Substitutions in an antibody Fv directed at a bacterial N-acetyltransferase

A lysine, long in the stem and positively charged at the tip, sits on a strand amid the hydrophobic residues of the site studied here. The target is 2,3,4,5-tetrahydropyridine-2,6-dicarboxylate N-acetyltransferase. All structures and binding outcomes below are computed, not measured.

Target sequence: MAIYRLGDRTPELTPDCFIAEEATVIGRVAIGAEASVWPGAVLRGDIELIDIGPRSSVQDGTVMHTDPGCPLTVGEGVTIGHQATLHGCTIEDGALIGMQAIVLNRAVIGRNSLVGAGALITEGKTFPENSLILGAPAKRVRELTEDEIENLAKTAERYVCRARDYRENLVRIG

Starting Fv: VH: EVQLVESGGGLVQPGGSLRLSCAASGFSISSYTMDWVRQAPGKGLEWVADVSLQMNLTIYNQRFKGRFTLSVDRSKNTLYLQMNSLRAEDTAVYYCARELPFRHVFEYWGQGTLVTVSS VL: DIQMTQSPSSLSASVGDRVTITCKASQDVDNDLAWYQQKPGKAPKLLIYSASTLQTGVPSRFSGSGSGTDFTLTISSLQPEDFATYYCQQDYEYPFTFGQGTKVEIK

The two are predicted to dock like this:
Amino acid sequence: MAIYRLGDRTPELTPDCFIAEEATVIGRVAIGAEASVWPGAVLRGDIELIDIGPRSSVQDGTVMHTDPGCPLTVGEGVTIGHQATLHGCTIEDGALIGMQAIVLNRAVIGRNSLVGAGALITEGKTFPENSLILGAPAKRVRELTEDEIENLAKTAERYVCRARDYRENLVRIG
Amino acid sequence: EVQLVESGGGLVQPGGSLRLSCAASGFSISSYTMDWVRQAPGKGLEWVADVSLQMNLTIYNQRFKGRFTLSVDRSKNTLYLQMNSLRAEDTAVYYCARELPFRHVFEYWGQGTLVTVSS
Amino acid sequence: DIQMTQSPSSLSASVGDRVTITCKASQDVDNDLAWYQQKPGKAPKLLIYSASTLQTGVPSRFSGSGSGTDFTLTISSLQPEDFATYYCQQDYEYPFTFGQGTKVEIK
Repeated sequence: MAIYRLGDRTPELTPDCFIAEEATVIGRVAIGAEASVWPGAVLRGDIELIDIGPRSSVQDGTVMHTDPGCPLTVGEGVTIGHQATLHGCTIEDGALIGMQAIVLNRAVIGRNSLVGAGALITEGKTFPENSLILGAPAKRVRELTEDEIENLAKTAERYVCRARDYRENLVRIG
Repeated sequence: EVQLVESGGGLVQPGGSLRLSCAASGFSISSYTMDWVRQAPGKGLEWVADVSLQMNLTIYNQRFKGRFTLSVDRSKNTLYLQMNSLRAEDTAVYYCARELPFRHVFEYWGQGTLVTVSS
Repeated sequence: DIQMTQSPSSLSASVGDRVTITCKASQDVDNDLAWYQQKPGKAPKLLIYSASTLQTGVPSRFSGSGSGTDFTLTISSLQPEDFATYYCQQDYEYPFTFGQGTKVEIK
């Protein structure tokens, strides 16, 4: 378990969250109810707060960091896909960040938005709610449909259930 | 020297199909975002679609409602636009273009190929 | 879709005149705005991108300004080779859209 205090900067972990043994959590990191942090993720809260809202997943190999004045805030029911890089940004409720996407300082991903795999969200870029966001540099492509937004919610719920299963049944044997 | 050469335009009846080609030289189309842009006679410019092979990403102008398909042949360094269910309003000069890195603006253009949709 | 509206639709000017063309976006497009020149029978040529950045090889008499919704292309001293149609284009969000064009004619 690689959970660290750095001086007086201590992670605040809700009892029912799941943090994989292979994840690294340092300093000013808050992790909400039923949230999860998956193997190889690195949340380095040595500058500004990293706040992971309830029922959100920070999936395998994702790296999170901040700069002065640029805290990292993840809302409720968010999915952060594998190997994403988030730096000092805001991800609003219900959004999904595709695998290997990069989201830079002061960017805002509006609620129930989908960031495509490999997208590059440049500094300060703000996307409204319900956006499909693709490319490098990323641009808003269109509004998501109601069915697409529902699928984002189902993905988030799937990870809440999966995290519960891991918390109850995962056993190290090596 | 960067060069883009379109071909495959011509006269086609409404409801017909046509495939446009854009042969690129002086660079690899695998390294840049490539576009189709059209211009009706005497009218302004209209963006059709782009593709980035690096991103494995193709985006279409929704106005064309799945009638147009963009594809690439890496071995020939050639971009294609398959146009189906053609209508009179699709009459235009079709340009292929290469985007400036990190922007969606068109640094290099071909000479264009004319598509005429008429009975 | 973001609508781009140019003014004027056409103008006539003499060699040496200062010419100003405007482009208005229907919503904020930051500085994601380009200008193109197109001569009859030719493909467009990129002049300006990011609202004010001059493309390599473009004469310094061309300049761009503005941000948000209001943009201007200026030709400080019109030359005979500058009669053409000029287009603005936003690259802020899909679909990328162009203004309707401004035709510049030499008196």

Binder residues are marked HC (heavy chain) or LC (light chain), and unmarked residues belong to the target. Numbering runs sequentially along each chain.

In the starting model, that lysine, Lys139, meets HC His104 and LC Asp32, Asp91 and Tyr94. LC Tyr94 also contacts Arg140 and Val141, while CDR-H2 covers Gly118, Leu134, Gly135, Ala136 and Val141.

Step 1. The binder bearing HC p.Gln54Lys and LC p.Tyr92Asp is predicted to outperform the starting design. In CDR-L3, LC Tyr92 only grazes Thr126 and Lys139, whereas the aspartate forms a salt bridge with Lys125. HC position 54, in CDR-H2, has no lasting target contact with either side chain. The new charge pair may help, but the effects cannot be separated. Both substitutions are carried forward.

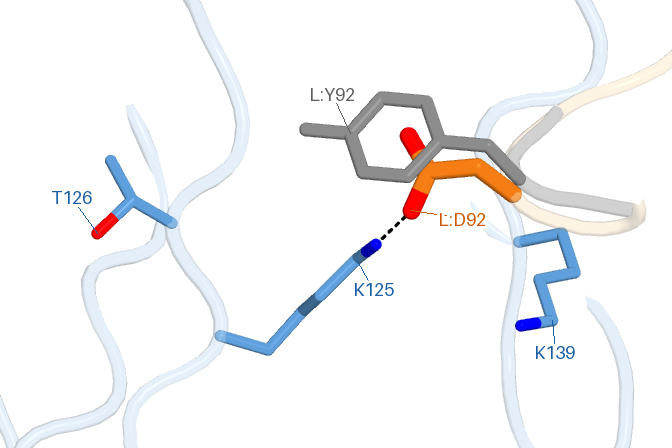
LC p.Tyr92Asp with Lys125, Thr126 and Lys139, showing the old side chain in gray, the new one in orange and target residues in blue. In every panel, a dashed line is a polar contact in that particular model; the description keeps to bonds found in a majority of the models.

Step 2. In our computational screen, the combination of HC p.Ile59Tyr, p.Phe102Met and p.His104Ile is predicted to weaken binding greatly. Beforehand, HC Ile59 lies against Leu134 and Val141, while in CDR-H3, HC Phe102 skims Pro137 and HC His104 rests on Lys139. The variant cannot be placed reliably on the target. Tyrosine may crowd the aliphatic patch, and isoleucine lacks histidine's polar ring, but no single cause is isolated. None is kept.

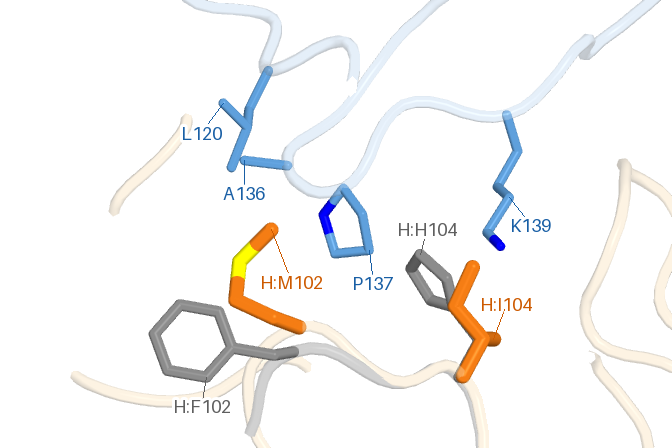
HC p.Phe102Met and p.His104Ile, overlaid on the earlier pose, with Ala136, Pro137 and Lys139.

Step 3. Should HC p.Arg103Ser be made, recognition of the target is expected to improve. Both side chains at this CDR-H3 position make only marginal contact with Pro137, so the contacts do not explain the gain. Removing a long, positive side chain may ease the approach to a site bearing Lys125, Lys139 and Arg140. The serine is retained.

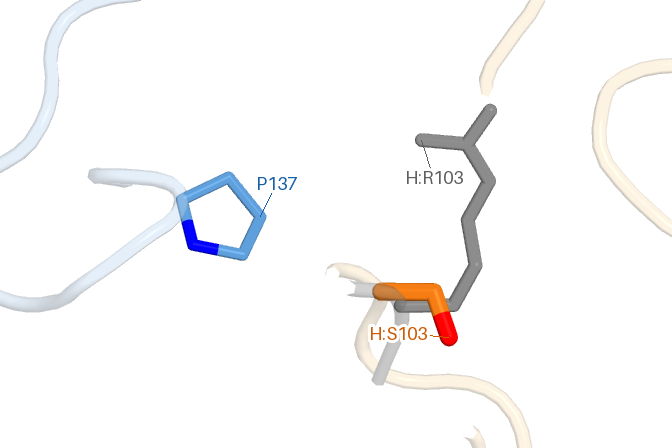
HC p.Arg103Ser beside Pro137.

Step 4. Relative to the best design so far, the variant with HC p.His104Val and LC p.Tyr94Met probably binds far worse, according to the prediction. HC His104 had been hydrogen-bonded to the Pro137 backbone and in contact with Lys139. LC Tyr94, in CDR-L3, had rested on Lys139 and Val141, pairing backbone to backbone with Arg140. No dependable pose remains. Valine has no side-chain hydrogen bond to offer, and methionine lacks a flat ring, so either could be responsible. Both are discarded.

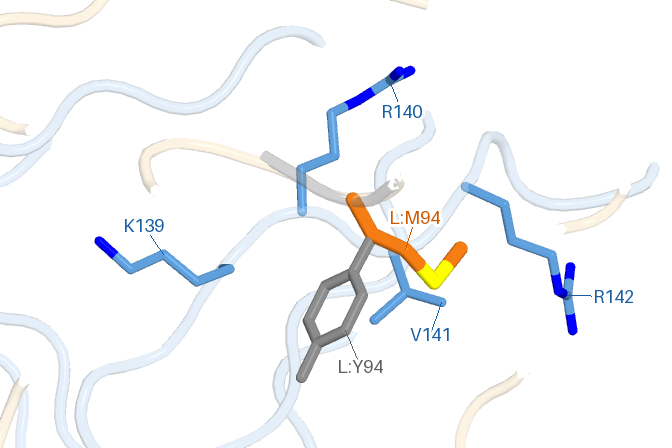
LC p.Tyr94Met, overlaid on the earlier pose, with Lys139, Arg140 and Val141.

Step 5. Our model suggests that HC p.Phe106Met has little effect on recognition of the target. Neither side chain at this CDR-H3 position engages the target steadily. HC His104 gains packing against Pro137, without evident benefit. The phenylalanine stays.

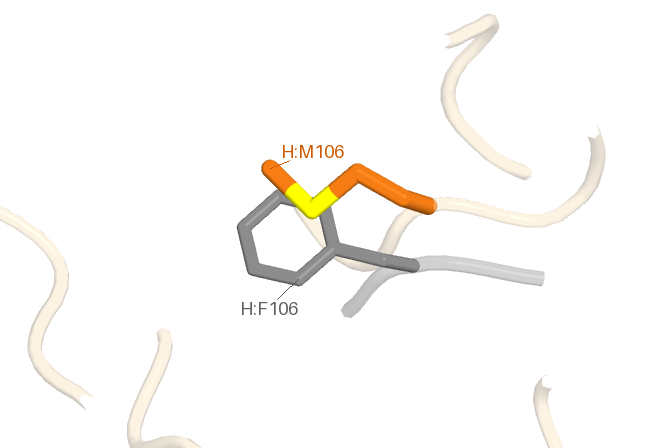
HC p.Phe106Met, with no target residue near enough to be drawn.

Step 6. The binder bearing HC p.Ser52Asn, HC p.Phe102Gly and LC p.Asp92Phe is predicted to outperform the best design so far. HC position 52, in CDR-H2, still makes no persistent contact, and HC position 102 still just brushes Pro137. LC position 92 trades its salt bridge to Lys125 for slight contact with Lys139, so that bridge appears dispensable. HC His104 gains packing on Pro137, perhaps because glycine lets CDR-H3 settle, although the same contact brought no gain in step 5. The cause remains unclear, and all three substitutions are carried forward.

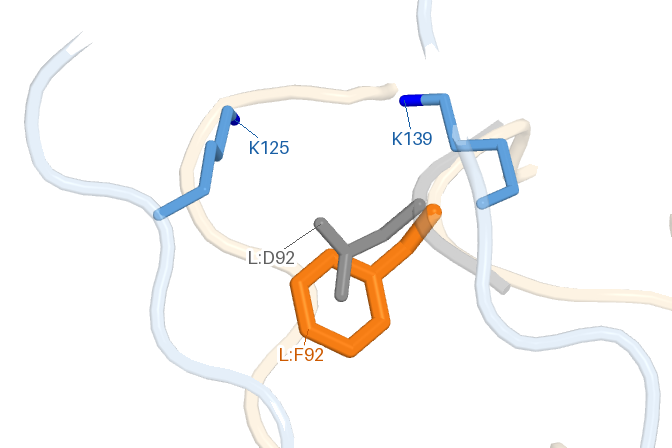
LC p.Asp92Phe with Lys125 and Lys139.

Step 7. In our computational screen, HC p.Gly102Ser is predicted to leave binding essentially unchanged. Serine, like glycine, scarcely reaches Pro137, which suggests that glycine's particular flexibility is not required here. The glycine stays.

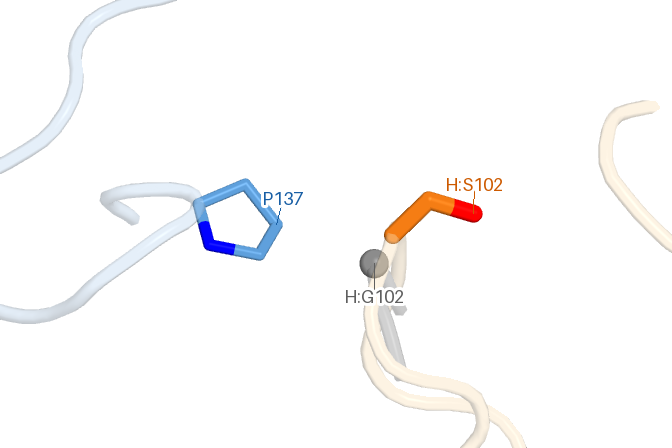
HC p.Gly102Ser beside Pro137.

Step 8. Should HC p.His104Ile be made alone, recognition of the target is expected to deteriorate sharply. Isoleucine preserves the packing against Pro137 and Lys139 but loses the hydrogen bond to the Pro137 backbone. New salt bridges, from LC Asp91 to Lys139 and from LC Glu93 to Arg140, do not compensate. The histidine's hydrogen bond, and perhaps its flat shape, thus seems to matter, which also fits steps 2 and 4. The histidine is kept.

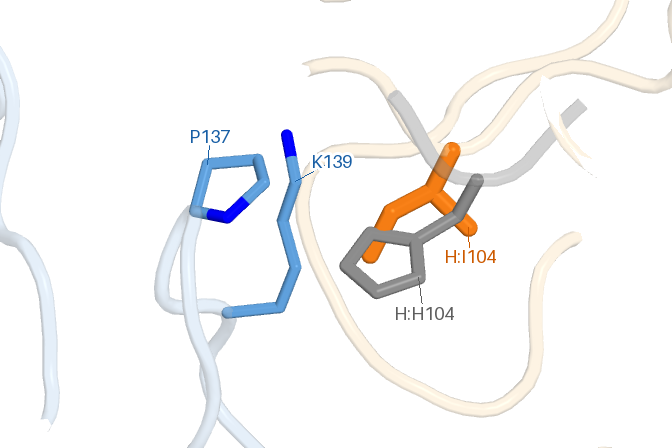
HC p.His104Ile with Pro137 and Lys139.

Step 9. Relative to the best design so far, the variant with HC p.Ser103Arg and LC p.Asp32Met is predicted to bind far worse. LC Asp32, in CDR-L1, had formed salt bridges with Lys125 and Lys139, and HC Ser103 had lain at the fringe of Pro137. The variant has no well-defined pose. The arginine reverses the favorable change of step 3, but earlier designs docked with it, so losing the carboxylate probably contributes. Neither is kept.

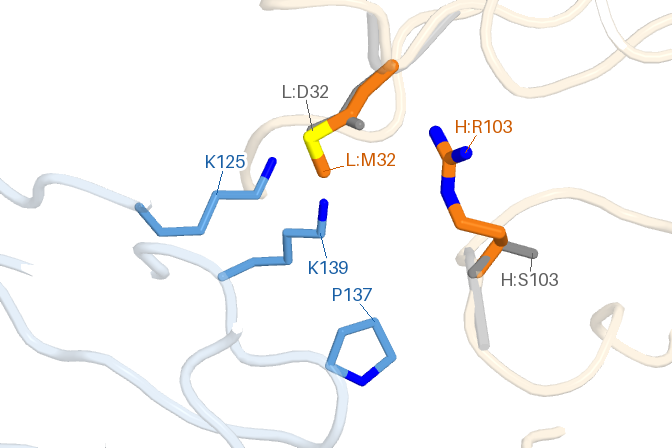
LC p.Asp32Met and HC p.Ser103Arg, overlaid on the earlier pose, with Lys125, Pro137 and Lys139.

Step 10. Our model suggests that LC p.Asp30Pro with LC p.Asp91Glu severely hinders recognition of the target. LC Asp30, in CDR-L1, had only glancing contact with Lys125, while LC Asp91, in CDR-L3, had hydrogen-bonded to Lys139 through its own backbone. The variant's placement is uncertain. Proline removes a negative charge and may distort the loop carrying LC Asp32, and the longer glutamate may fit poorly beside Lys139. Both are discarded.

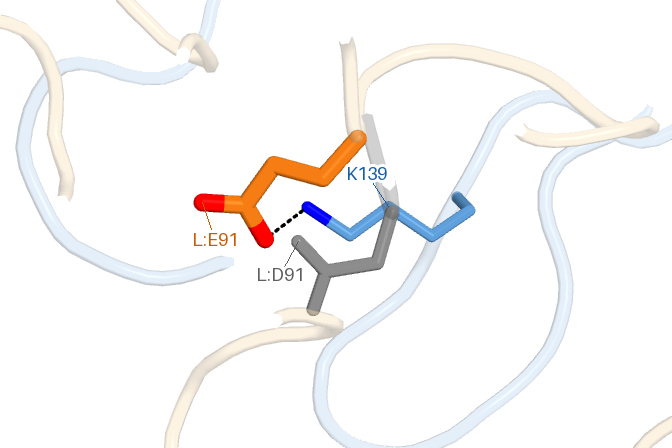
LC p.Asp91Glu beside Lys139.

Step 11. The binder bearing LC p.Ser52Thr and LC p.Phe92Tyr is predicted to perform like the best design so far. LC position 52, in CDR-L2, has no steady contact before or after. The restored tyrosine grazes Thr126 and Arg140 as well as Lys139, but its hydroxyl apparently adds little. Neither is adopted.

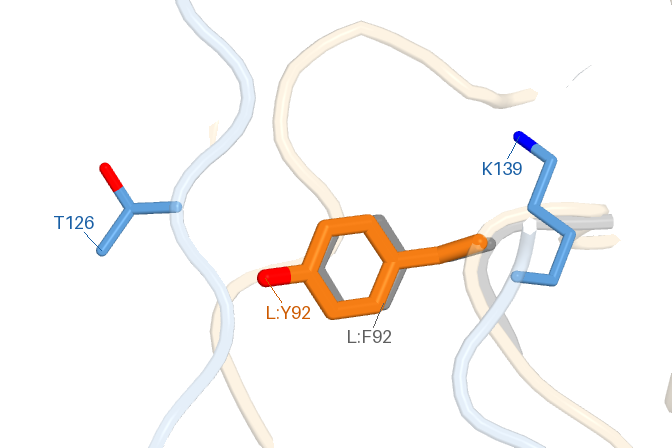
LC p.Phe92Tyr with Thr126 and Lys139.

Step 12. In our computational screen, HC p.Leu57Thr, p.Ile59Gly and p.Gly102Ala together are predicted to weaken binding greatly. In CDR-H2, HC Leu57 had covered Leu134, and HC Ile59 both Leu134 and Val141. No credible pose is found afterwards. Since HC position 102, at the edge of Pro137, tolerates serine, the alanine is a less likely cause than the loss of hydrophobic bulk. None is kept.

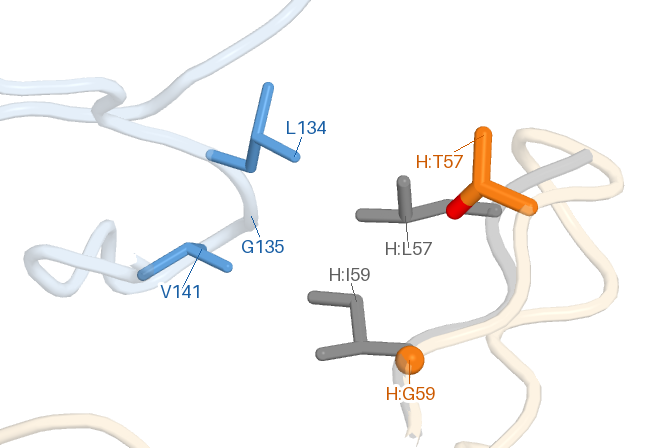
HC p.Leu57Thr and p.Ile59Gly, overlaid on the earlier pose, with Leu134, Gly135 and Val141.

Step 13. Should HC p.Leu57Thr and LC p.Asp30Ser be made, recognition of the target is expected to deteriorate sharply. The leucine on Leu134 becomes shorter and more polar, the aspartate near Lys125 becomes neutral, and the pose is again unresolved. Every variant altered at either position has fared poorly, but neither is changed alone, so either or both may matter. Both substitutions are discarded.

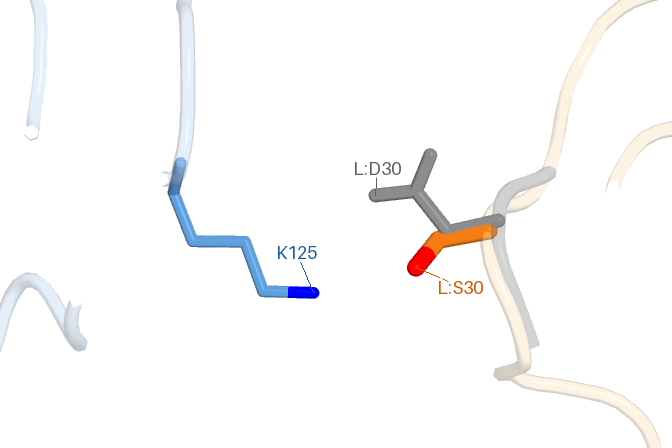
LC p.Asp30Ser, overlaid on the earlier pose, beside Lys125.

Step 14. Relative to the best design so far, the variant with LC p.Asp32Tyr and p.Tyr94Thr is predicted to bind far worse. It gives up the carboxylate that pairs with Lys125 and Lys139 and the ring that lies across Lys139 and Val141, and it finds no reliable pose. This agrees with steps 4 and 9 without apportioning the loss. Neither is kept.

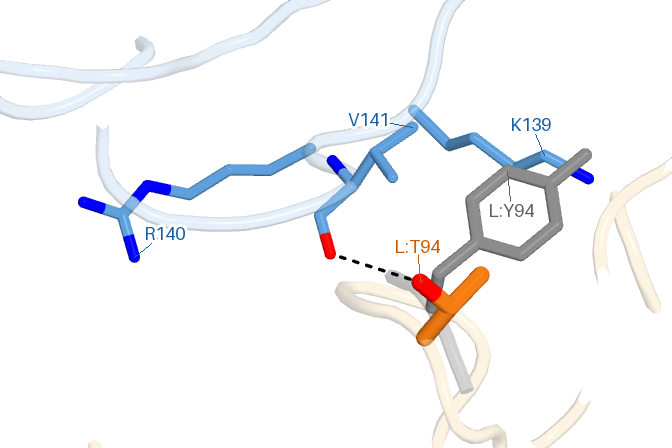
LC p.Tyr94Thr with Lys139, Arg140 and Val141.

The best design overall is that of step 6, carrying HC p.Ser52Asn, p.Gln54Lys, p.Phe102Gly and p.Arg103Ser, and LC p.Tyr92Phe. It is predicted to bind far better than the start, with a confidently modelled interface.

Final Fv: VH: EVQLVESGGGLVQPGGSLRLSCAASGFSISSYTMDWVRQAPGKGLEWVADVNLKMNLTIYNQRFKGRFTLSVDRSKNTLYLQMNSLRAEDTAVYYCARELPGSHVFEYWGQGTLVTVSS VL: DIQMTQSPSSLSASVGDRVTITCKASQDVDNDLAWYQQKPGKAPKLLIYSASTLQTGVPSRFSGSGSGTDFTLTISSLQPEDFATYYCQQDFEYPFTFGQGTKVEIK

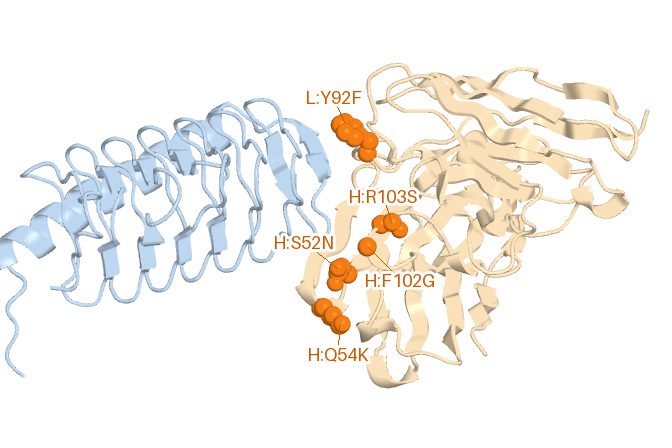
The final complex, with the target in pale blue, the binder in pale orange and side chains that differ from the start as orange spheres.

The predictions favor a binder that surrounds Lys139. They support most directly a histidine at HC 104, which hydrogen-bonds to the Pro137 backbone as an aliphatic side chain cannot. Combined substitutions suggest keeping an acidic side chain at LC 32 for Lys125 and Lys139, an aromatic ring at LC 94 over Lys139 and Val141, and aliphatic bulk at HC 57 and 59 over Leu134 and Val141. The aspartates at LC 30 and 91 are also best left in place. HC Met55, on Gly118 and Gly135, and LC Phe96, on Lys139, complete the interface but are untested.

The modelled gains come from the rim, where small, neutral residues suit HC 102 and 103 and LC 92 accepts several side chains. The predictions argue against arginine at HC 103, against removing negative charge near the target's lysines in CDR-L1, and against trimming the hydrophobic contacts of CDR-H2.